# Fitting a nanobody to a sulfur carrier protein

A glutamate carries its negative charge on a helix of our target, in a stretch where acidic side chains mix with oily leucines. The target is the molybdopterin synthase sulfur carrier subunit from Actinomycetes, and the binder is a nanobody, a single antibody domain with three variable loops, CDR1 to CDR3.

Target sequence: MTRPDEKTLTTLAVTVRFFAAARAAAGNDEETIRLRPDTTLAELVAELAERNENLAKVLRRCSFLVDGVAARADATVLRDTQTVDVLPPFAGG

Starting nanobody: EVQLVESGGGVVQPGGSLRLSCAASGFTLSAHAMYWYRQAAGIERELIARISVQGITRYVDSVKGRFTISRDNSENTMYLQMNSLRAEDTGLYYCAKAQLREPNYLVLIWGQGTLVTVSS

This is the structural model for those sequences.
């Protein structure tokens, strides 16, 4: 119903950049997403997957960088102003 | 419509046990990370337990070893088994999931909560 306190709890912002098949499936090169403190990368990825079926399929095969460093989705807590790169695997050699 | 309904709260003595349930409707629970929060009187809700889509669980230090989060995908329900309860565990318990809202806020949605009272 009403959600004004939900936005006041989202005090962090991260930039998500989509590459290759993930860019095609997302329909955007990048976007800024506002988060609560202690939001994990896995939490963010799970909700991005809810946007559409093609993006969900691509995301299951992706790896992620957080500020250029490889990150395990379940082990990574996001911080303000970070950049998340969404990298599908390369096909073939 | 996405809904979460908590149940299983009650009054219990210190050292006792309760199992809380979180029934989900309007989405597939196993496709999301799910959370348990609690709120004591006069303070903000605090995260106490999390289960990932892959089933990996995490807990805050104050409940580790005493609380166990689990889920039953066939019933679309998550559980919190609470053992060795202490007076400081008293509060309203909420289950939650993150949801991406327009214009790109990752917020939490929750149920109405279930009251747990631990008293001698």
């Amino acid at each position: 119903m009403t959600r004004p306190d939900e936005k006041t709890l989202t005090t962090l912002a991260v930039t998500v950049r989509f590459f290759a098949a993930a860019r095609a499936a997302a329909g955007n090169d990048e976007e800024t997403i506002r988060l609560r403190p202690d939001t994990t990368l896995a939490e963010l990825v799970a909700e991005l997957a809810e946007r559409n079926e093609n993006l969900a399929k691509v995301l299951r095969r992706c790896s992620f960088l957080v500020d250029g460093v490889a990150a395990r989705a379940d082990a990574t807590v996001l911080r303000d102003t970070q950049t998340v790169d969404v990298l599908p695997p390369f096909a073939g050699g | 419509e996405v809904q979460l309904v908590e149940s299983g709260g009650g009054v219990v003595q210190p050292g006792g046990s309760l199992r809380l349930s979180c029934a989900a409707s309007g989405f597939t629970l196993s496709a999301h990370a799910m959370y348990w929060y609690r709120q004591a009187a006069g303070i903000e809700r605090e995260l106490i337990a999390r289960i990932s889509v892959q089933g990996i669980t995490r807990y805050v230090d104050s409940v580790k070893g005493r609380f166990t989060i689990s889920r039953d995908n066939s019933e679309n329900t998550m559980y919190l088994q609470m053992n060795s309860l202490r007076a400081e565990d008293t509060g309203l318990y909420y289950c939650a999931k993150a949801q991406l809202r327009e214009p790109n806020y990752l917020v939490l949605i929750w149920g109405q909560g279930t009251l747990v009272t631990v008293s001698s």

That glutamate is E47. Both chains are numbered sequentially, with no antibody numbering scheme. Every structure here, and every verdict on whether a substitution helps or hurts binding, is computed rather than measured.

Each mutant is built on the best design so far, called the template, and compared with it. The starting nanobody is the first template, and it cannot be placed on the target with confidence.

## 1. S52A

If we introduce S52A in the binder's CDR2, should we expect an improvement?

Result: No, expect a decline. Alanine removes the serine hydroxyl, and with it the side chain's ability to form hydrogen bonds. Neither version has a reliable pose, so we cannot tell whether that hydroxyl serves the interface or the loop itself. S52 stays.

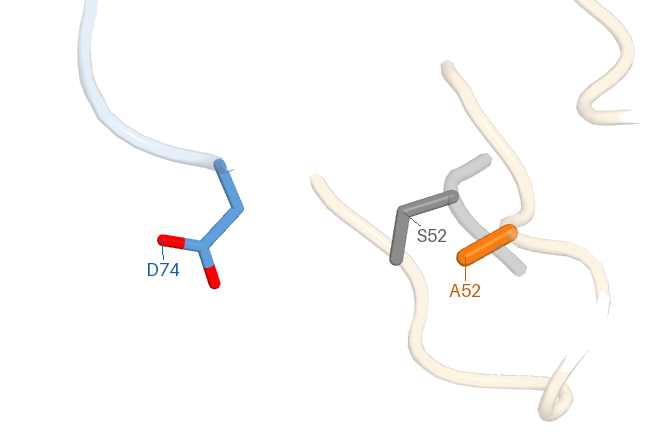
S52A near target D74, with the old side chain in gray, the new one in orange and target residues in blue. Each close-up shows one of several predicted models, with close polar atoms joined by dashes; some don't hold up in repeat predictions, and the text doesn't count them.

## 2. I109E

Is I109E, at the end of the binder's CDR3, tolerated without loss of predicted affinity?

Result: No, affinity is predicted to fall. A branched hydrocarbon gives way to a negative charge, which is generally costly to shield from water. With both complexes uncertain, no particular contact explains the decline. The template keeps I109.

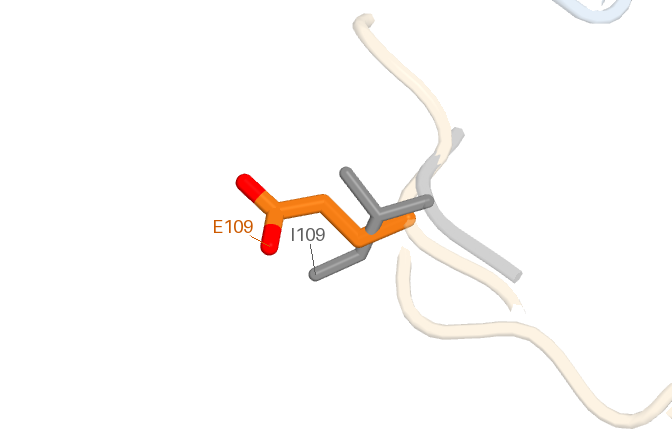
I109E, with the old binder laid onto the new pose and no target residue near enough to draw.

## 3. L106D

Would L106D, also in CDR3, likely compromise the binder's hold on the target?

Result: Yes, the modelled hold weakens. Aspartate branches much as leucine does, but it is charged and prefers water. The position may need a nonpolar side chain, although neither pose is firm enough to show why. L106 remains.

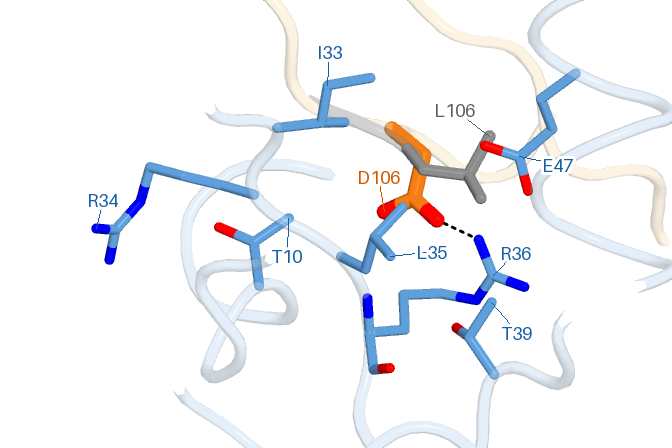
L106D among target residues including I33, R34, L35 and E47.

## 4. H32Y

Should we expect a better binder from H32Y in CDR1?

Result: No, the prediction is worse. Tyrosine keeps a flat ring but reaches farther and swaps histidine's ring nitrogens for a hydroxyl. Either size or hydrogen bonding could matter, and there are no dependable contacts to decide between them. We keep H32.

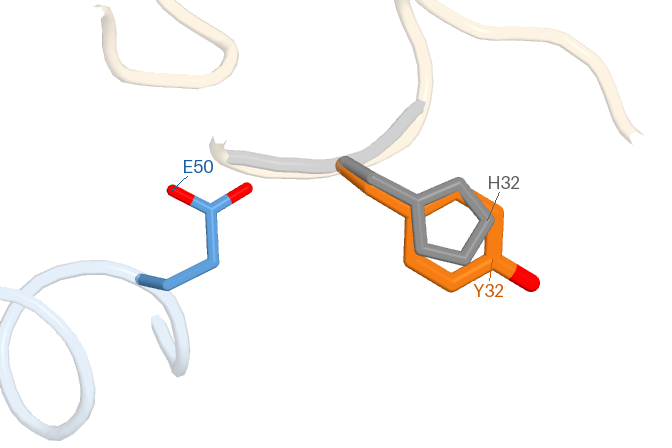
H32Y beside target E50, with the old binder superimposed on the new pose.

## 5. Y105W

Can the binder's CDR3 take Y105W without losing predicted affinity?

Result: No, computed affinity drops. Tryptophan offers a broader aromatic surface but lacks tyrosine's hydroxyl. Extra surface helps only where there is room for it, and the uncertain placement of both designs leaves that question open. The template is unchanged.

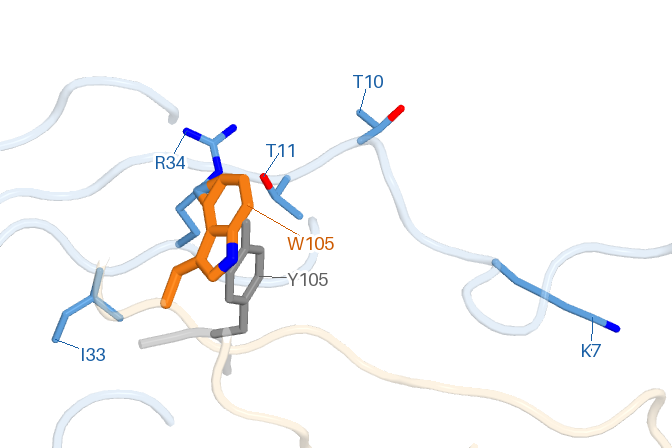
Y105W with target K7, T10, T11, I33 and R34.

## 6. R50H

Is R50H, at the start of CDR2, likely to loosen the binder's hold?

Result: Yes, a looser hold is predicted. A long, positive side chain becomes a shorter, mostly neutral ring. Losing positive charge could matter against a target rich in acidic residues, but no trustworthy pose identifies a partner. R50 stays.

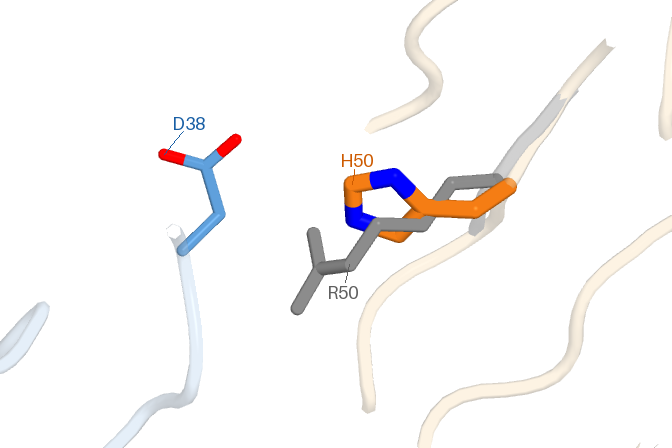
R50H near target D38, with the old binder overlaid on the new pose.

## 7. L100V

If we put L100V into CDR3, should the binder improve?

Result: No, it is expected to do worse. Valine is still hydrophobic, but it is shorter and branches next to the backbone. Reach or shape may therefore count here, an inference from chemistry alone because neither design docks convincingly. L100 is retained.

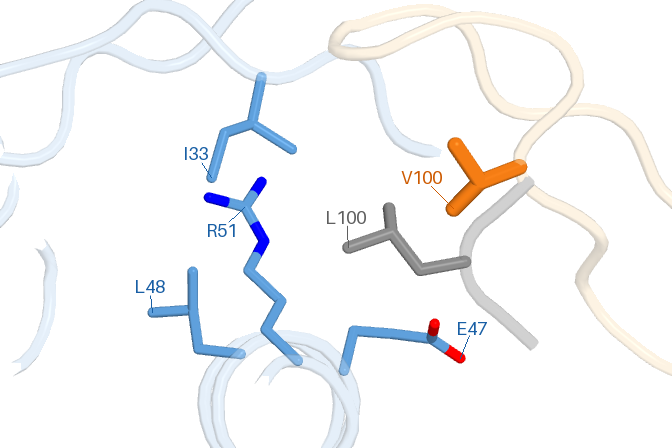
L100V with target I33, E47, L48 and R51.

## 8. R50S

Is R50S in the binder's CDR2 tolerated with predicted affinity intact?

Result: No, a loss is predicted. Serine is small and polar, quite unlike histidine, yet both fall short of arginine. Their common lack of length and a full positive charge may be the reason, though the poses remain too uncertain to confirm it. The starting design is still the template.

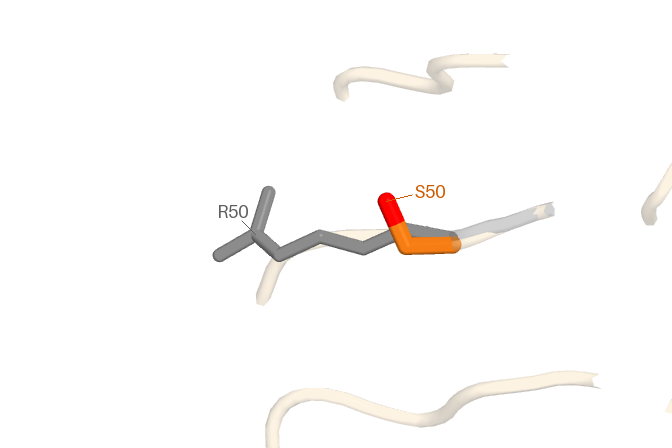
R50S, with the old binder placed on the new pose and no target residue within drawing range.

## 9. P103D

Would P103D, in the middle of CDR3, likely compromise the binder's hold?

Result: Unlikely; the hold is predicted to tighten. The proline version has no reliable placement, whereas the mutant settles into a pose in which binder D103 forms a salt bridge with target K7.

Aspartate's negative charge is a natural match for that lysine. Removing proline also frees the backbone from a rigid ring, which may help the loop fit. This substitution does both at once, so their contributions cannot be separated. The P103D mutant becomes the template.

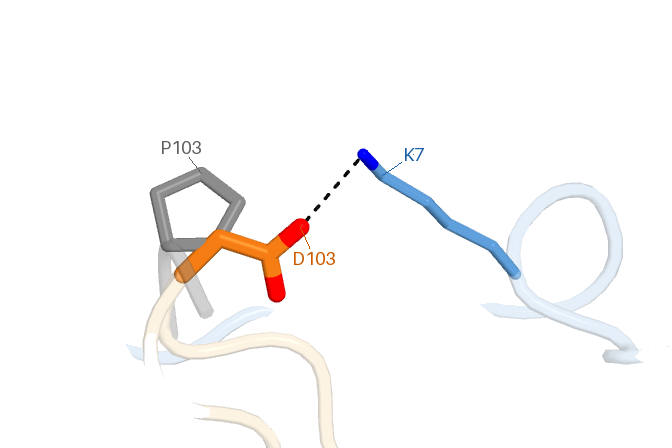
P103D beside target K7.

## 10. N104Y

If we add N104Y at the next CDR3 position, should we expect a gain?

Result: No, expect a steep decline. In the template, binder N104 hydrogen bonds to target E31 and R51 and to the backbone of T32. It also rests against target I33 and makes a backbone-to-backbone hydrogen bond with R34. With tyrosine, the binder can no longer be placed confidently.

Asparagine's compact amide can both donate and accept hydrogen bonds, here linking a target strand to the helix. A bulky ring probably cannot reproduce that geometry. N104 stays.

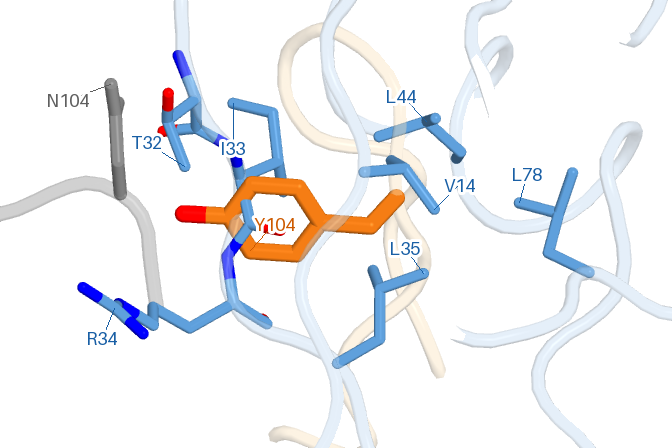
N104Y laid onto the template's pose, near target residues including T32, I33, R34 and L35.

## 11. L106Y

Does the binder's CDR3 tolerate L106Y without a drop in predicted affinity?

Result: No, predicted affinity falls sharply. Binder L106 pairs its backbone with that of target R34, while its side chain nestles against target L35, L44 and E47. The tyrosine mutant has no dependable pose.

Leucine seems well suited to this largely nonpolar spot between strand and helix. Tyrosine is larger and aspartate, tried earlier, is charged, so both shape and hydrophobicity may be required. The template keeps its leucine.

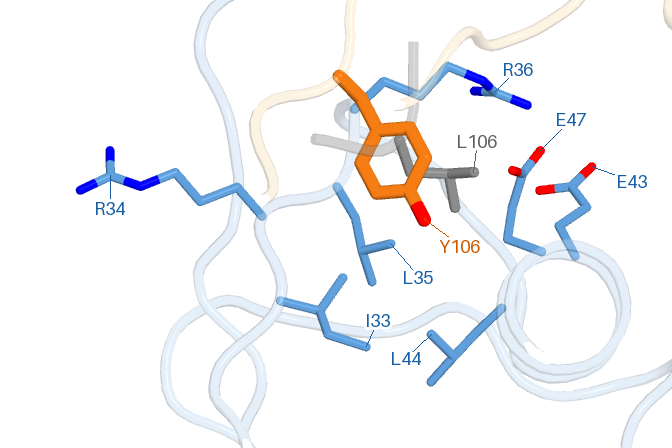
L106Y among target residues including R34, L35, L44 and E47.

## 12. L100N

Would L100N in CDR3 be likely to weaken the binder's grip?

Result: Yes, the modelled grip is far weaker. Binder L100 lies against target I33, E47 and L48, and its backbone hydrogen bonds to E47. Once it becomes asparagine, the arrangement of the complex is uncertain.

Asparagine puts a polar amide where the target offers isoleucine and leucine. Together with the valine result, this suggests a need for a hydrophobic side chain with enough reach. L100 remains.

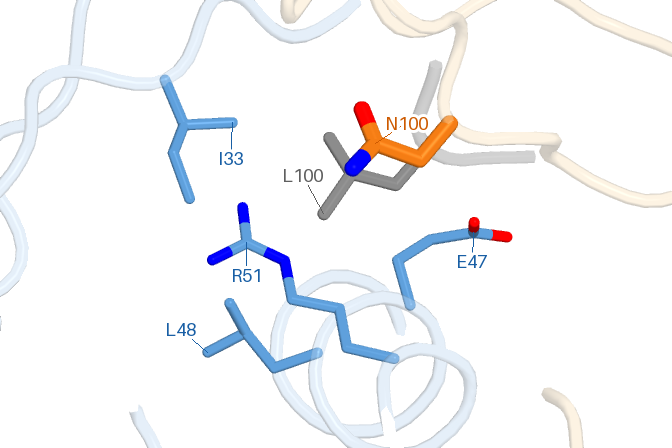
L100N with target I33, E47, L48 and R51.

## 13. Q99E

Should we expect Q99E in CDR3 to improve the binder?

Result: No, a large decline is predicted. Binder Q99 only grazes target E47, yet the glutamate mutant loses any reliable pose.

So slight a contact does not by itself explain the size of the drop. Charge is a plausible cause: glutamate has nearly the shape of glutamine, but would bring a negative charge close to E47 on an already acidic helix. We keep Q99.

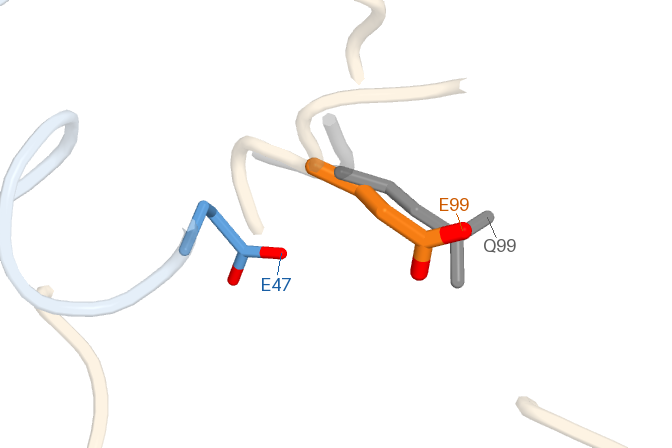
Q99E superimposed on the template's pose, beside target E47.

## 14. R101T

Is R101T in the binder's CDR3 tolerated without loss of predicted affinity?

Result: Yes, and predicted affinity even improves. Binder R101 holds its positive charge close to target K7, which is also positive. The smaller, neutral T101 just brushes that lysine.

Relief of repulsion is the likely benefit, since threonine adds little contact of its own. The gain comes even though packing is lost elsewhere, between binder I56 and target D74 and between binder A98 and target E43. The template now carries R101T/P103D.

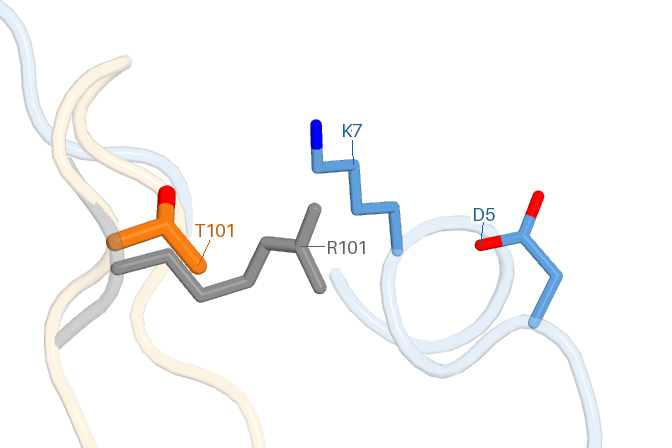
R101T near target D5 and K7.

## 15. A98L

Would A98L, near the base of CDR3, likely compromise the binder's hold?

Result: Unlikely; a firmer hold is expected. In the current template, binder A98 makes only glancing contact with target R36 and E47. Leucine reaches target E43 and packs against it, restoring a contact this position lost with R101T.

Although glutamate ends in a charge, its stem is hydrocarbon, and the larger leucine plausibly gains by covering that surface. A98L joins the template.

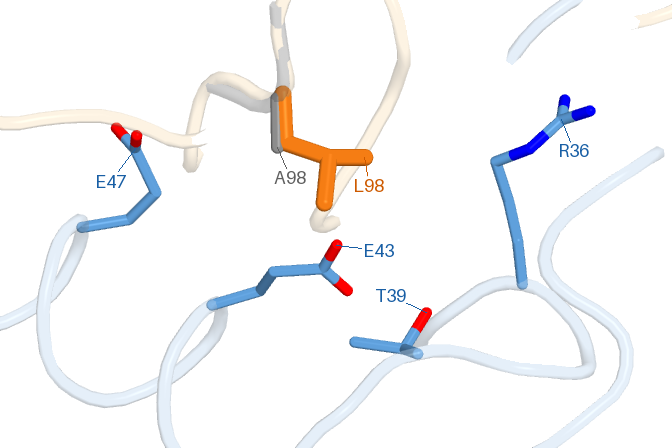
A98L with target R36, T39, E43 and E47.

## 16. L106F

If we introduce L106F in CDR3, should we expect the binder to improve?

Result: No, the prediction is much worse. Binder L106 still sits against target L35, L44 and E47, with its backbone bonded to R34. Phenylalanine leaves the complex without a convincing pose.

This ring has no hydroxyl, so polarity alone is unlikely to explain the tyrosine result. Both aromatics are probably too bulky or too flat for the space, while aspartate lacks the nonpolar surface. L106 stays.

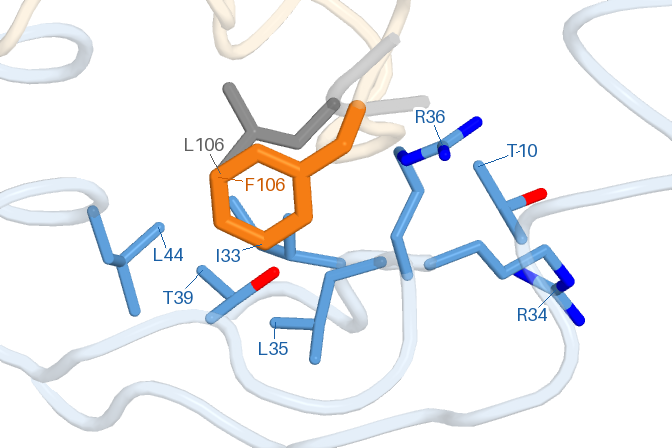
L106F overlaid on the template's pose, near target residues including R34, L35, R36 and L44.

## What this target wants

The best design overall is A98L/R101T/P103D. It is predicted to bind far better than the starting nanobody, and its interface is modelled with moderate confidence.

Final sequence: EVQLVESGGGVVQPGGSLRLSCAASGFTLSAHAMYWYRQAAGIERELIARISVQGITRYVDSVKGRFTISRDNSENTMYLQMNSLRAEDTGLYYCAKLQLTEDNYLVLIWGQGTLVTVSS

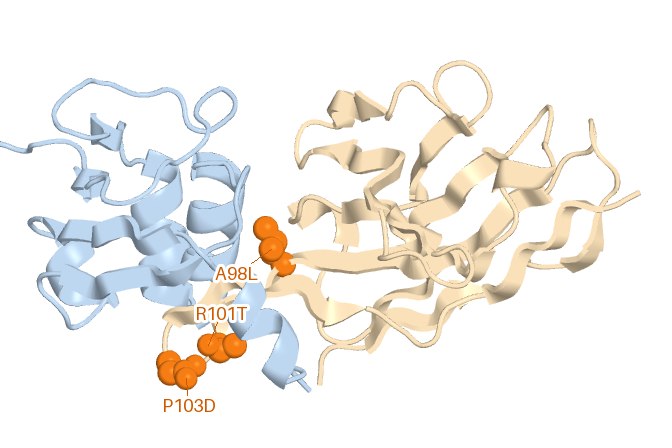
The whole final complex, with the target in pale blue, the binder in pale orange and the side chains of A98L/R101T/P103D as orange spheres.

The predictions favor a CDR3 that lies along the target strand from E31 to L35 and reaches onto the helix around E47. Binder N104 supplies a compact hydrogen-bonding amide, and both N104 and L106 pair their backbones with target R34. Leucine is the preferred side chain among those tried at binder positions 100 and 106, where it meets nonpolar surface, and at 98, where it reaches target E43.

They also favor matching charge locally. Near target K7, that means an acid at binder position 103 and a small neutral residue at 101. Along the acidic helix, neutral Q99 is preferred to glutamate. The final model also shows binder K97 forming a salt bridge with E47 and binder Y35 hydrogen bonding to E43, though neither position was varied. Binder H32 hydrogen bonds to target E47 and E50, and binder Y105 lies against target K7, T10 and R34; each fares better than a larger ring in the starting design.

Above all, the predictions argue against tyrosine at binder position 104, aromatic rings at 106, a polar amide at 100 and a negative charge at 99. They also favor keeping binder R50, S52 and I109, for reasons the modelled contacts do not reveal.